An aspartate stands out in the binding site on UbiK, a ubiquinone biosynthesis accessory factor from an Acidiferrobacteraceae bacterium. It sits in a loop between helices rich in isoleucine, where a 94-residue minibinder meets it with a hydrogen bond and a salt bridge. All structures and effects described here come from computational prediction, not measurement.

Target, possibly a single domain of the protein: MNIPTNRIIEIIADILPSDLPSDIRNKIDLAIQSAVFKLDLVSREEIEIQEKLLMRTREKIDLLEVRISELEKCSSTQKSNLF

Starting binder: SSSSSRRRRRRRARVLARLIRAISEALKEYVRRSGHNPSKRKKVAAVVNSPLVRELASLLGAPSSSSSASPEIRNAAEEFDRDLDELERELEKA

Computed backbone of the complex, before any changes:
């Protein structure tokens, strides 16, 4: 699934000659800008999903920490009752 | 999930395919505007036959696309190859 997107965009920018009519060049520049923007949005969505997974994992860790603390308190309470 | 990752891959592929089609249309227009001017046609032929264009065609048709390639990229690569062949033939007529 490794599509070398950055290399493809670099090649496309370099293929077109410098003497290209300005109307064609402007259309291609807009197409490149639109492609870069949309690819950036997809990448930001991936990061956002990973952040949500990390938050969910952190919540699970916090819950486990509470359960451990309660087990320790329960063990401590049993010890206390013996005395 | 795998379905979310598959959707994002399809979105990337559609973006790249659209960009590739825009390049094809620009090259076709550049060839059309060159008319019968030998100097302009020579410049356009150099672009169409350049190592950069060959690299782009290779990247689009890479072997990694053989089993799980996006249909959008495969279709764009085939279209690009056909357009390049047509442009080469048109430039040879001059």

Each mutant is compared with its parent, the best design up to that point.

## Mutant 1: L59->F

Binder L59, in helix 3, rests against target P4, R7 and I8. L59->F brings predicted binding down relative to the parent and is discarded. The phenylalanine touches target I3 and I8 but leaves P4 and R7, and binder E55 loses its salt bridge to R7. The ring probably fits this corner less well than leucine.

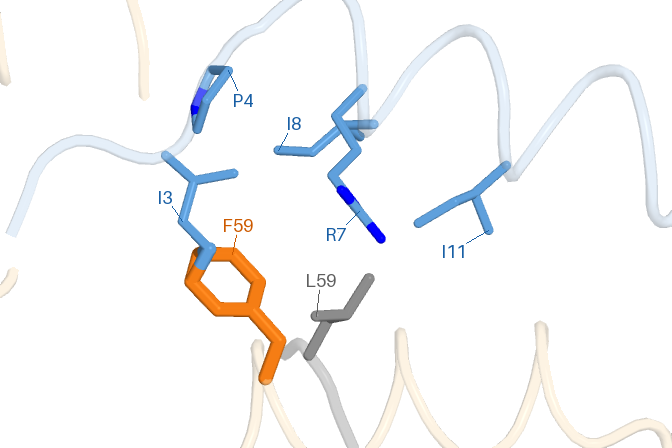
L59->F near target I3, P4, R7, I8 and I11, with the old side chain gray, the new one orange and target residues blue. Throughout, dashed lines are the polar contacts of just the one model drawn; the text goes by what most predictions agree on, which may be fewer bonds.

## Mutant 2: A77->K

Binder A77, in helix 4, has no stable target contact. With A77->K applied, binding is predicted to be enhanced, and this mutant becomes the parent. The lysine also stays off the target, but binder L52 gains target I11 and binder I73 gains target I3, while binder I23 loses target I28. Any benefit appears indirect.

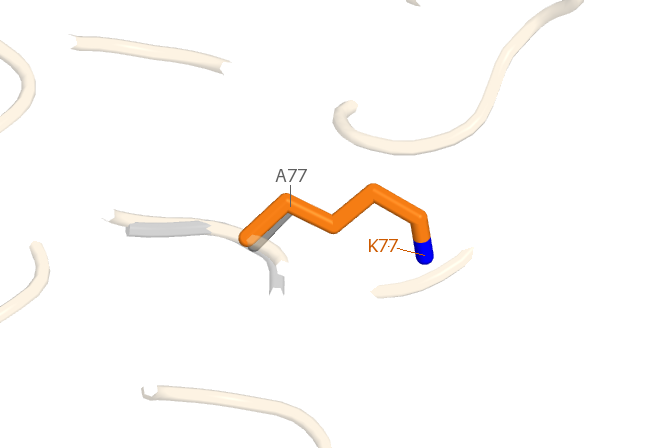
A77->K, with no target residue close enough to draw.

## Mutant 3: L52->V and L56->I

In helix 3, binder L52 touches target I11, D14 and I15, and binder L56 touches target I8. In the double mutant, the modelled hold on the target is much weaker, so the parent stays. V52 keeps only target I15, I56 shifts to target I12, and binder I23 loses target I12 and L16. Beta-branched side chains may lack the reach or shape needed here, though neither mutation is tested alone.

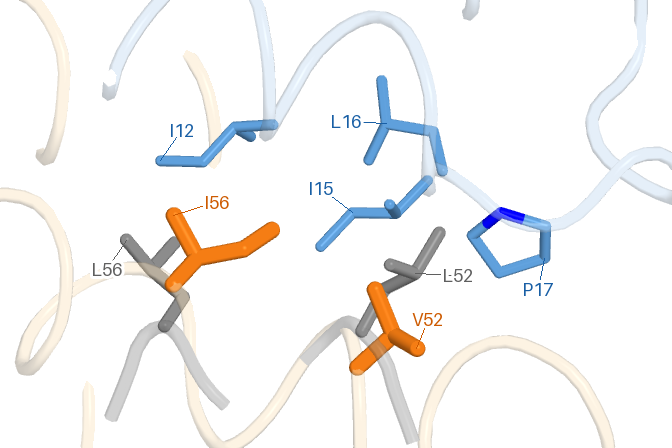
L52->V and L56->I near target I12, I15, L16 and P17, with the parent laid onto the new pose.

## Mutant 4: V15->I and I23->L

In helix 1, binder V15 lies against target A35, K38 and L39, and binder I23 against target I12, I15 and L16. With both mutations, predicted binding improves, and the pair is carried forward. Both positions keep their partners. Binder L19 gains target A35 and binder L27 gains target L16, while binder A26 loses target I28. A closer hydrophobic fit is plausible, but the credit cannot be divided.

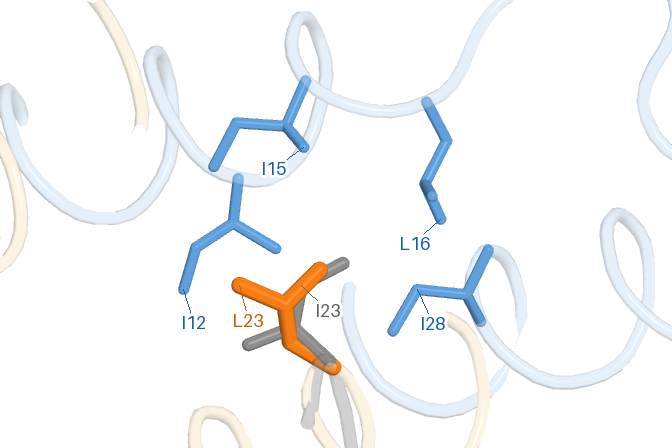
I23->L near target I12, I15, L16 and I28.

## Mutant 5: E88->K and E92->R

Binder E88 and E92, in helix 4, do not engage the target. Reversing both charges leaves computed binding about flat, and the parent is retained. The new side chains also lie outside the interface, which probably explains the tolerance.

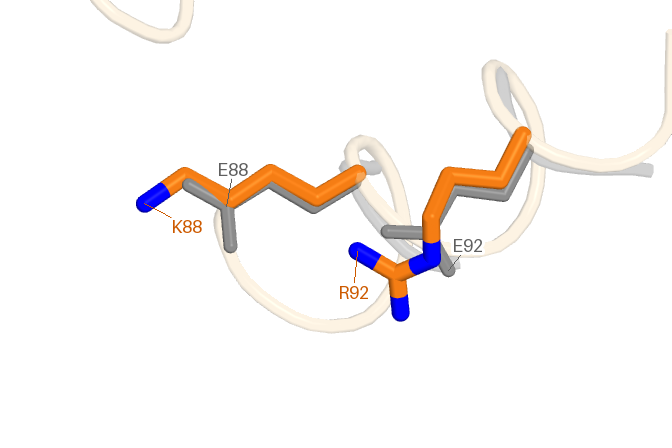
E88->K and E92->R, with no target residue nearby.

## Mutant 6: L16->E and D81->E

Binder L16, in helix 1, contacts target T5 and I8, whereas binder D81, in helix 4, has no steady partner on the target. With both mutations applied, expected binding is sharply reduced, and the pair is dropped. The binder can no longer be placed reliably. L16->E is the likelier cause, since it puts a charge into a largely nonpolar contact, but this mutant cannot separate the two.

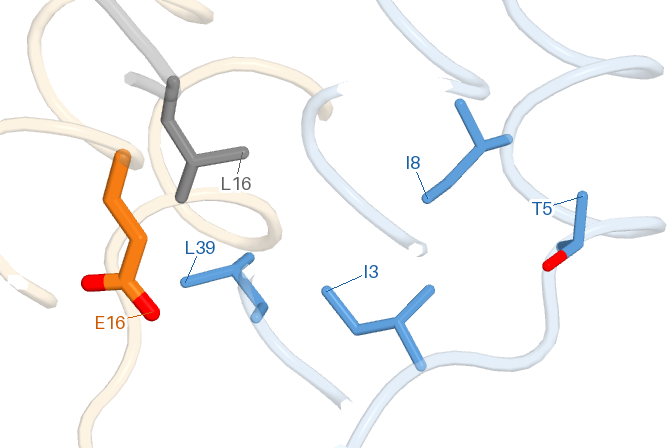
L16->E near target I3, T5, I8 and L39.

## Mutant 7: D81->E

Here binder D81, outside the interface, changes alone. In the D81->E mutant, the predicted hold is essentially unchanged, and the parent stands. Glutamate keeps the charge and stays off the target. Small shifts elsewhere, including new contacts with target D19 and P21, bring no evident benefit.

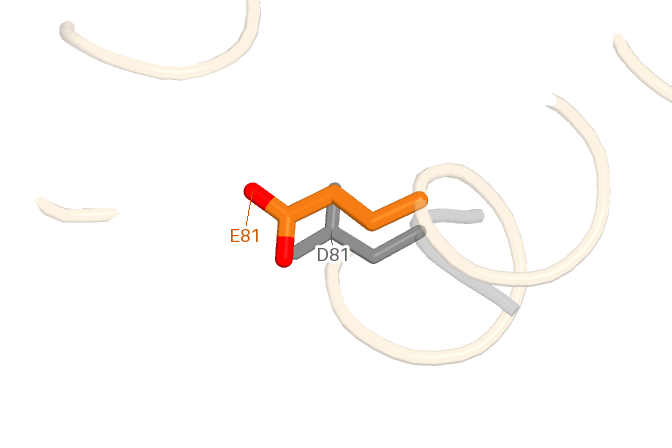
D81->E, with no target residue in range.

## Mutant 8: L16->E

Binder L16, the partner of target T5 and I8, now changes alone. Predicted binding suffers badly, and L16->E is rejected. No reliable complex emerges, so this mutation suffices to reproduce the loss in mutant 6. Burying a carboxylate beside target I8 probably costs hydration that nothing repays.

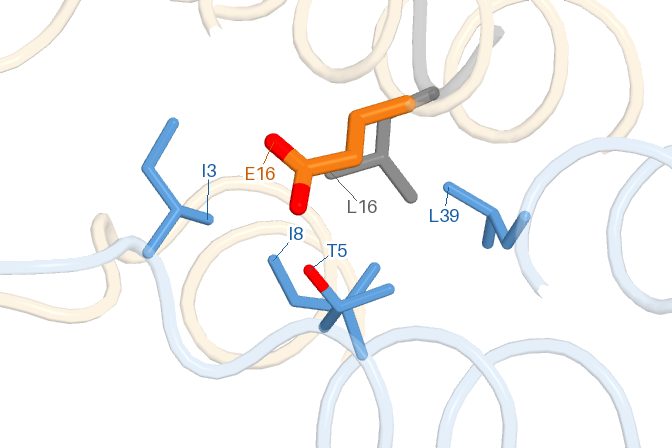
L16->E laid onto the parent's pose, near target I3, T5, I8 and L39.

## Mutant 9: L23->N

Binder L23 nestles among target I12, I15 and L16. L23->N sends computed binding far below that of the parent and is not kept. The binding orientation becomes uncertain. Asparagine is near leucine in size, but its amide needs hydrogen-bond partners, so polarity is the likely problem in a patch that accepts both isoleucine and leucine.

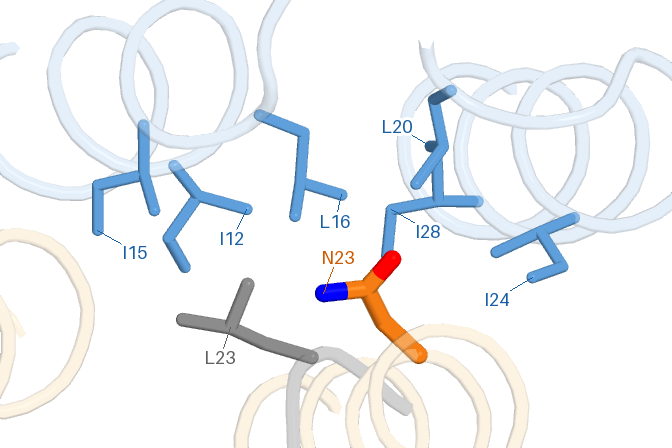
L23->N laid onto the parent's pose, near target I12, I15, L16, L20, I24 and I28.

## Mutant 10: E88->K

Binder E88 makes no lasting target contact. With E88->K applied alone, binding is predicted to be maintained, and the parent stays. The lysine finds no target partner either, consistent with mutant 5.

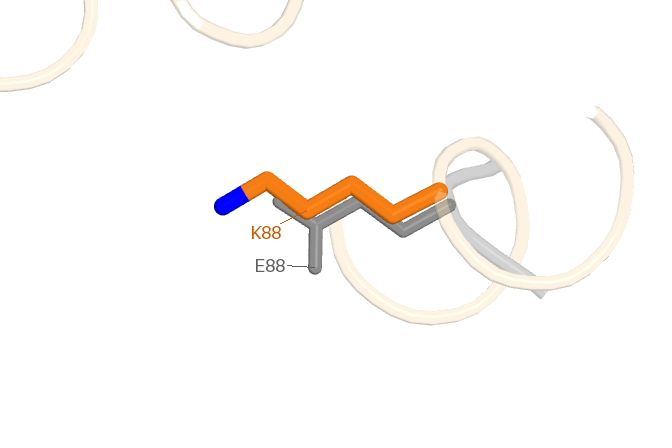
E88->K, with no target residue nearby.

## Mutant 11: A26->I and D85->F

Binder A26, in helix 1, only grazes target L16 and I24, and binder D85, in helix 4, lies off the interface. In this mutant, the modelled hold is far weaker, and both mutations are discarded. I26 presses against target L16, I24, K27 and I28, binder R33 loses target P21, and F85 does not engage the target. Added contact need not mean a better fit: isoleucine may crowd the interface, or phenylalanine may disturb the binder itself.

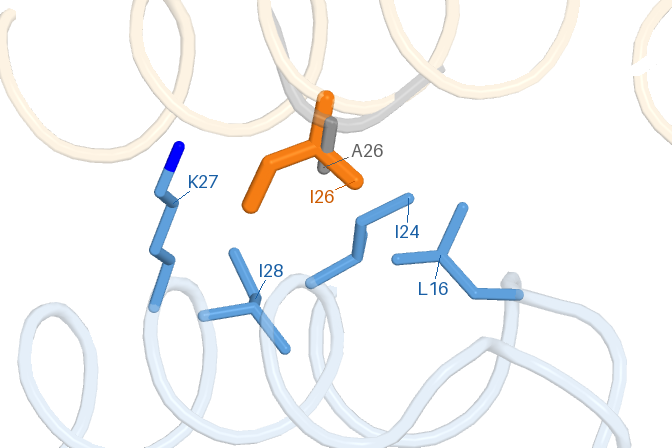
A26->I near target L16, I24, K27 and I28.

## Mutant 12: E92->R

Binder E92 lies near the C-terminus, clear of the target. Predicted binding is practically unaffected by E92->R, which is not adopted. The arginine forms no stable target contact, suggesting that charge here matters little.

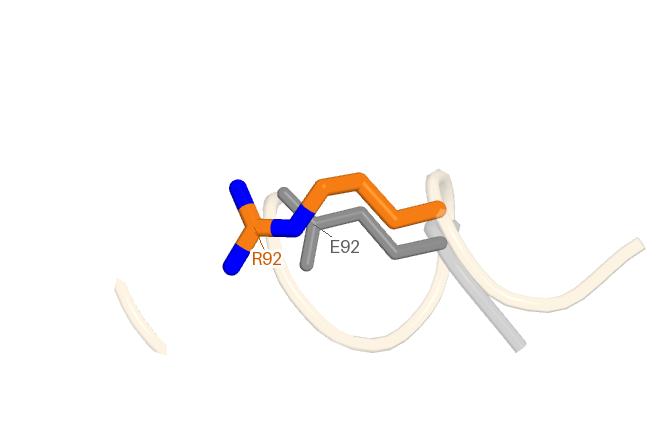
E92->R, with no target residue in range.

## Mutant 13: L16->E and E88->K

Binder L16 touches target T5 and I8, while binder E88 is outside the site. Together, the mutations take expected binding far down, and the parent remains. Again no dependable bound arrangement is found. The single mutants point to L16->E, and a distant lysine apparently cannot compensate.

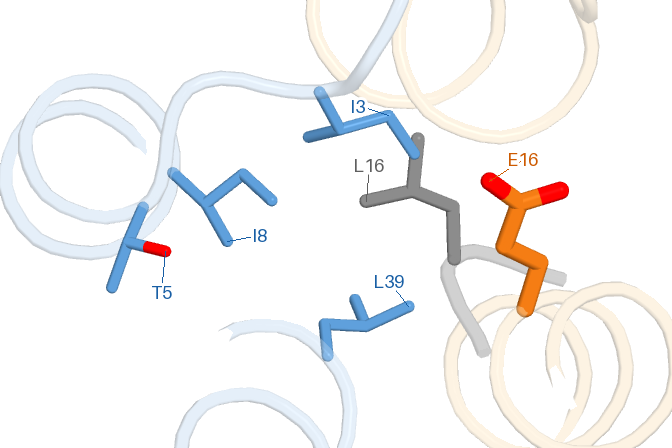
L16->E beside target I3, T5, I8 and L39.

## Mutant 14: P63->G

Binder P63 occupies a loop and has no persistent target contact. With P63->G applied, computed binding is roughly maintained, and the proline stays. Glycine merely brushes target I3, so loop rigidity here seems to contribute little.

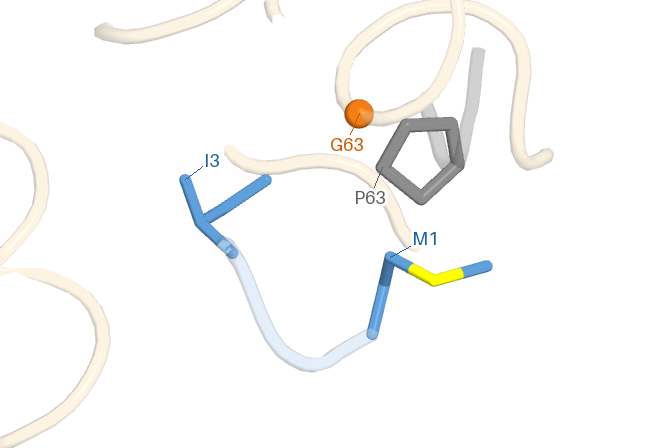
P63->G near target M1 and I3.

## Mutant 15: E55->R

Binder E55, in helix 3, forms a salt bridge with target R7 and leans on target I11. In the E55->R mutant, the predicted hold is much weaker, and the glutamate is retained. The modelled complex is too uncertain to assign contacts. The reversal probably replaces attraction to target R7 with repulsion.

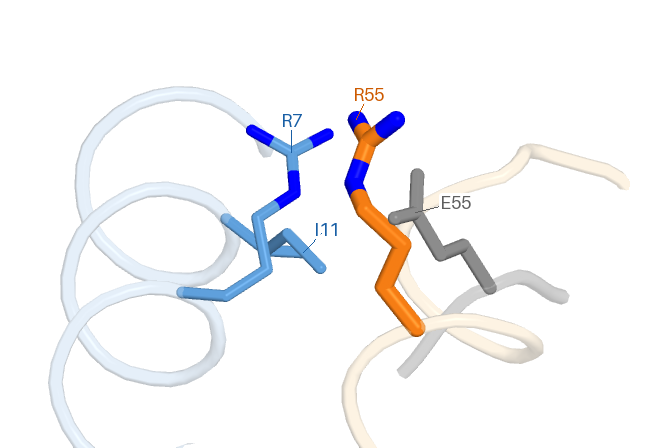
E55->R laid onto the parent's pose, near target R7 and I11.

## Mutant 16: R33->I

Binder R33, in helix 1, touches target P21 and I24 and pairs with the charge of target D23. Modelled binding is largely unaffected by R33->I, and the parent stands. Isoleucine keeps only P21, and binder L27 loses target L16. This salt bridge appears dispensable, perhaps because water competes for it at the edge of the site.

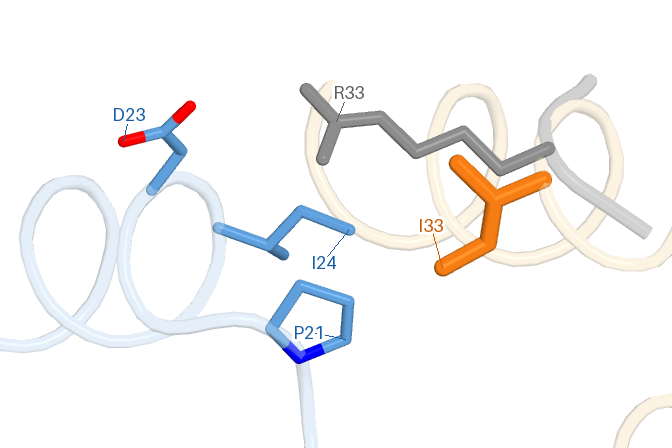
R33->I near target P21, D23 and I24.

## Mutant 17: A57->L and D81->E

Neither binder A57, in helix 3, nor binder D81 contacts the target steadily. The pair leaves predicted binding about level and is not carried forward. Both new side chains stay off the target, and added contacts from binder Y30 and K43 to the target loop bring no evident gain, as in mutant 7.

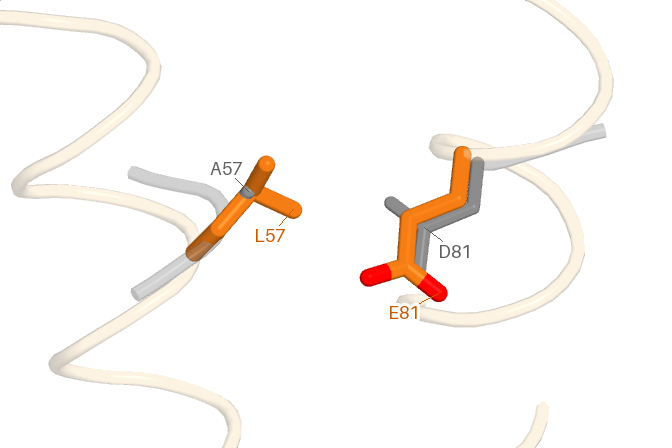
A57->L and D81->E, with no target residue nearby.

## Mutant 18: S34->V

Binder S34, late in helix 1, has no regular target partner. With S34->V applied, binding is expected to stay about the same, and the parent is kept. Valine likewise misses the target, and a new contact between binder Y30 and target P21 seems to add little.

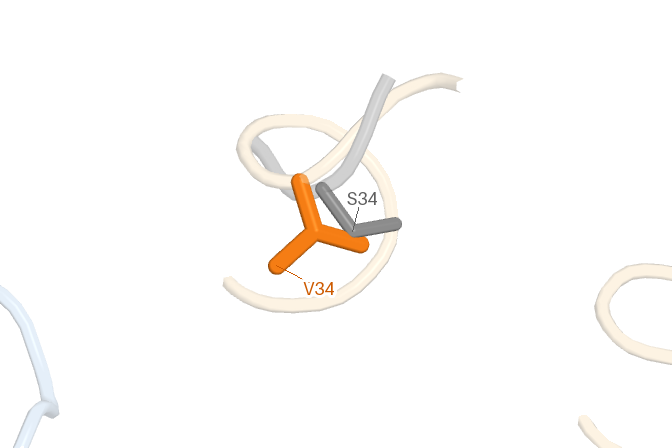
S34->V, with no target residue in range.

## The final design and the target's preferences

The best design is mutant 4, which carries V15->I, I23->L and A77->K. Its interface is modelled with confidence, and its predicted binding is far better than that of the starting binder.

Final binder: SSSSSRRRRRRRARILARLIRALSEALKEYVRRSGHNPSKRKKVAAVVNSPLVRELASLLGAPSSSSSASPEIRNAKEEFDRDLDELERELEKA

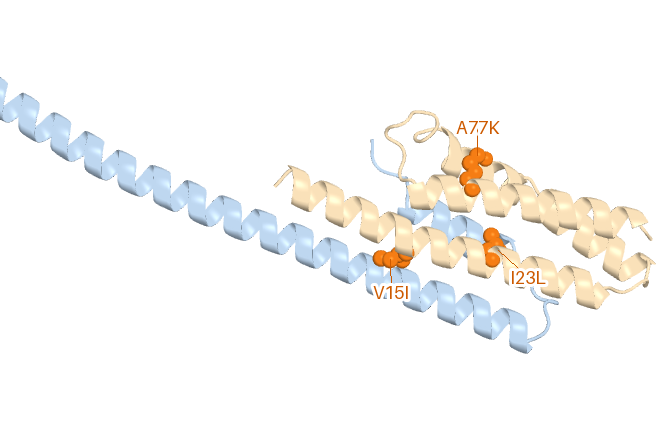
The final complex, with the target pale blue, the binder pale orange and the side chains that differ from the start as orange spheres.

The predictions favor an aliphatic face built from binder helices 1 and 3. In helix 1, I15 covers target A35, K38 and L39, and L16 meets target T5 and I8. Binder L19 spans target I12, A31, I32 and A35, and binder L23 sits among target I12, I15 and L16. In helix 3, leucines at 52, 56 and 59 line the target's first helix and fare better than the replacements tried.

Around this core, the predictions favor an acidic side chain at binder 55, opposite target R7. Binder Y30 and K43 engage target D19, and binder R11 and R12 pair with target E45 and E46, although no mutant tests these contacts. Binder 33 tolerates isoleucine, and most changes outside the interface are neutral, with A77->K a favorable exception.

The predictions most clearly disfavor an acid at binder 16, a polar amide at 23 and a positive charge at 55. They also argue against phenylalanine at 59, beta-branching at 52 and 56 together, and the combination of A26->I with D85->F.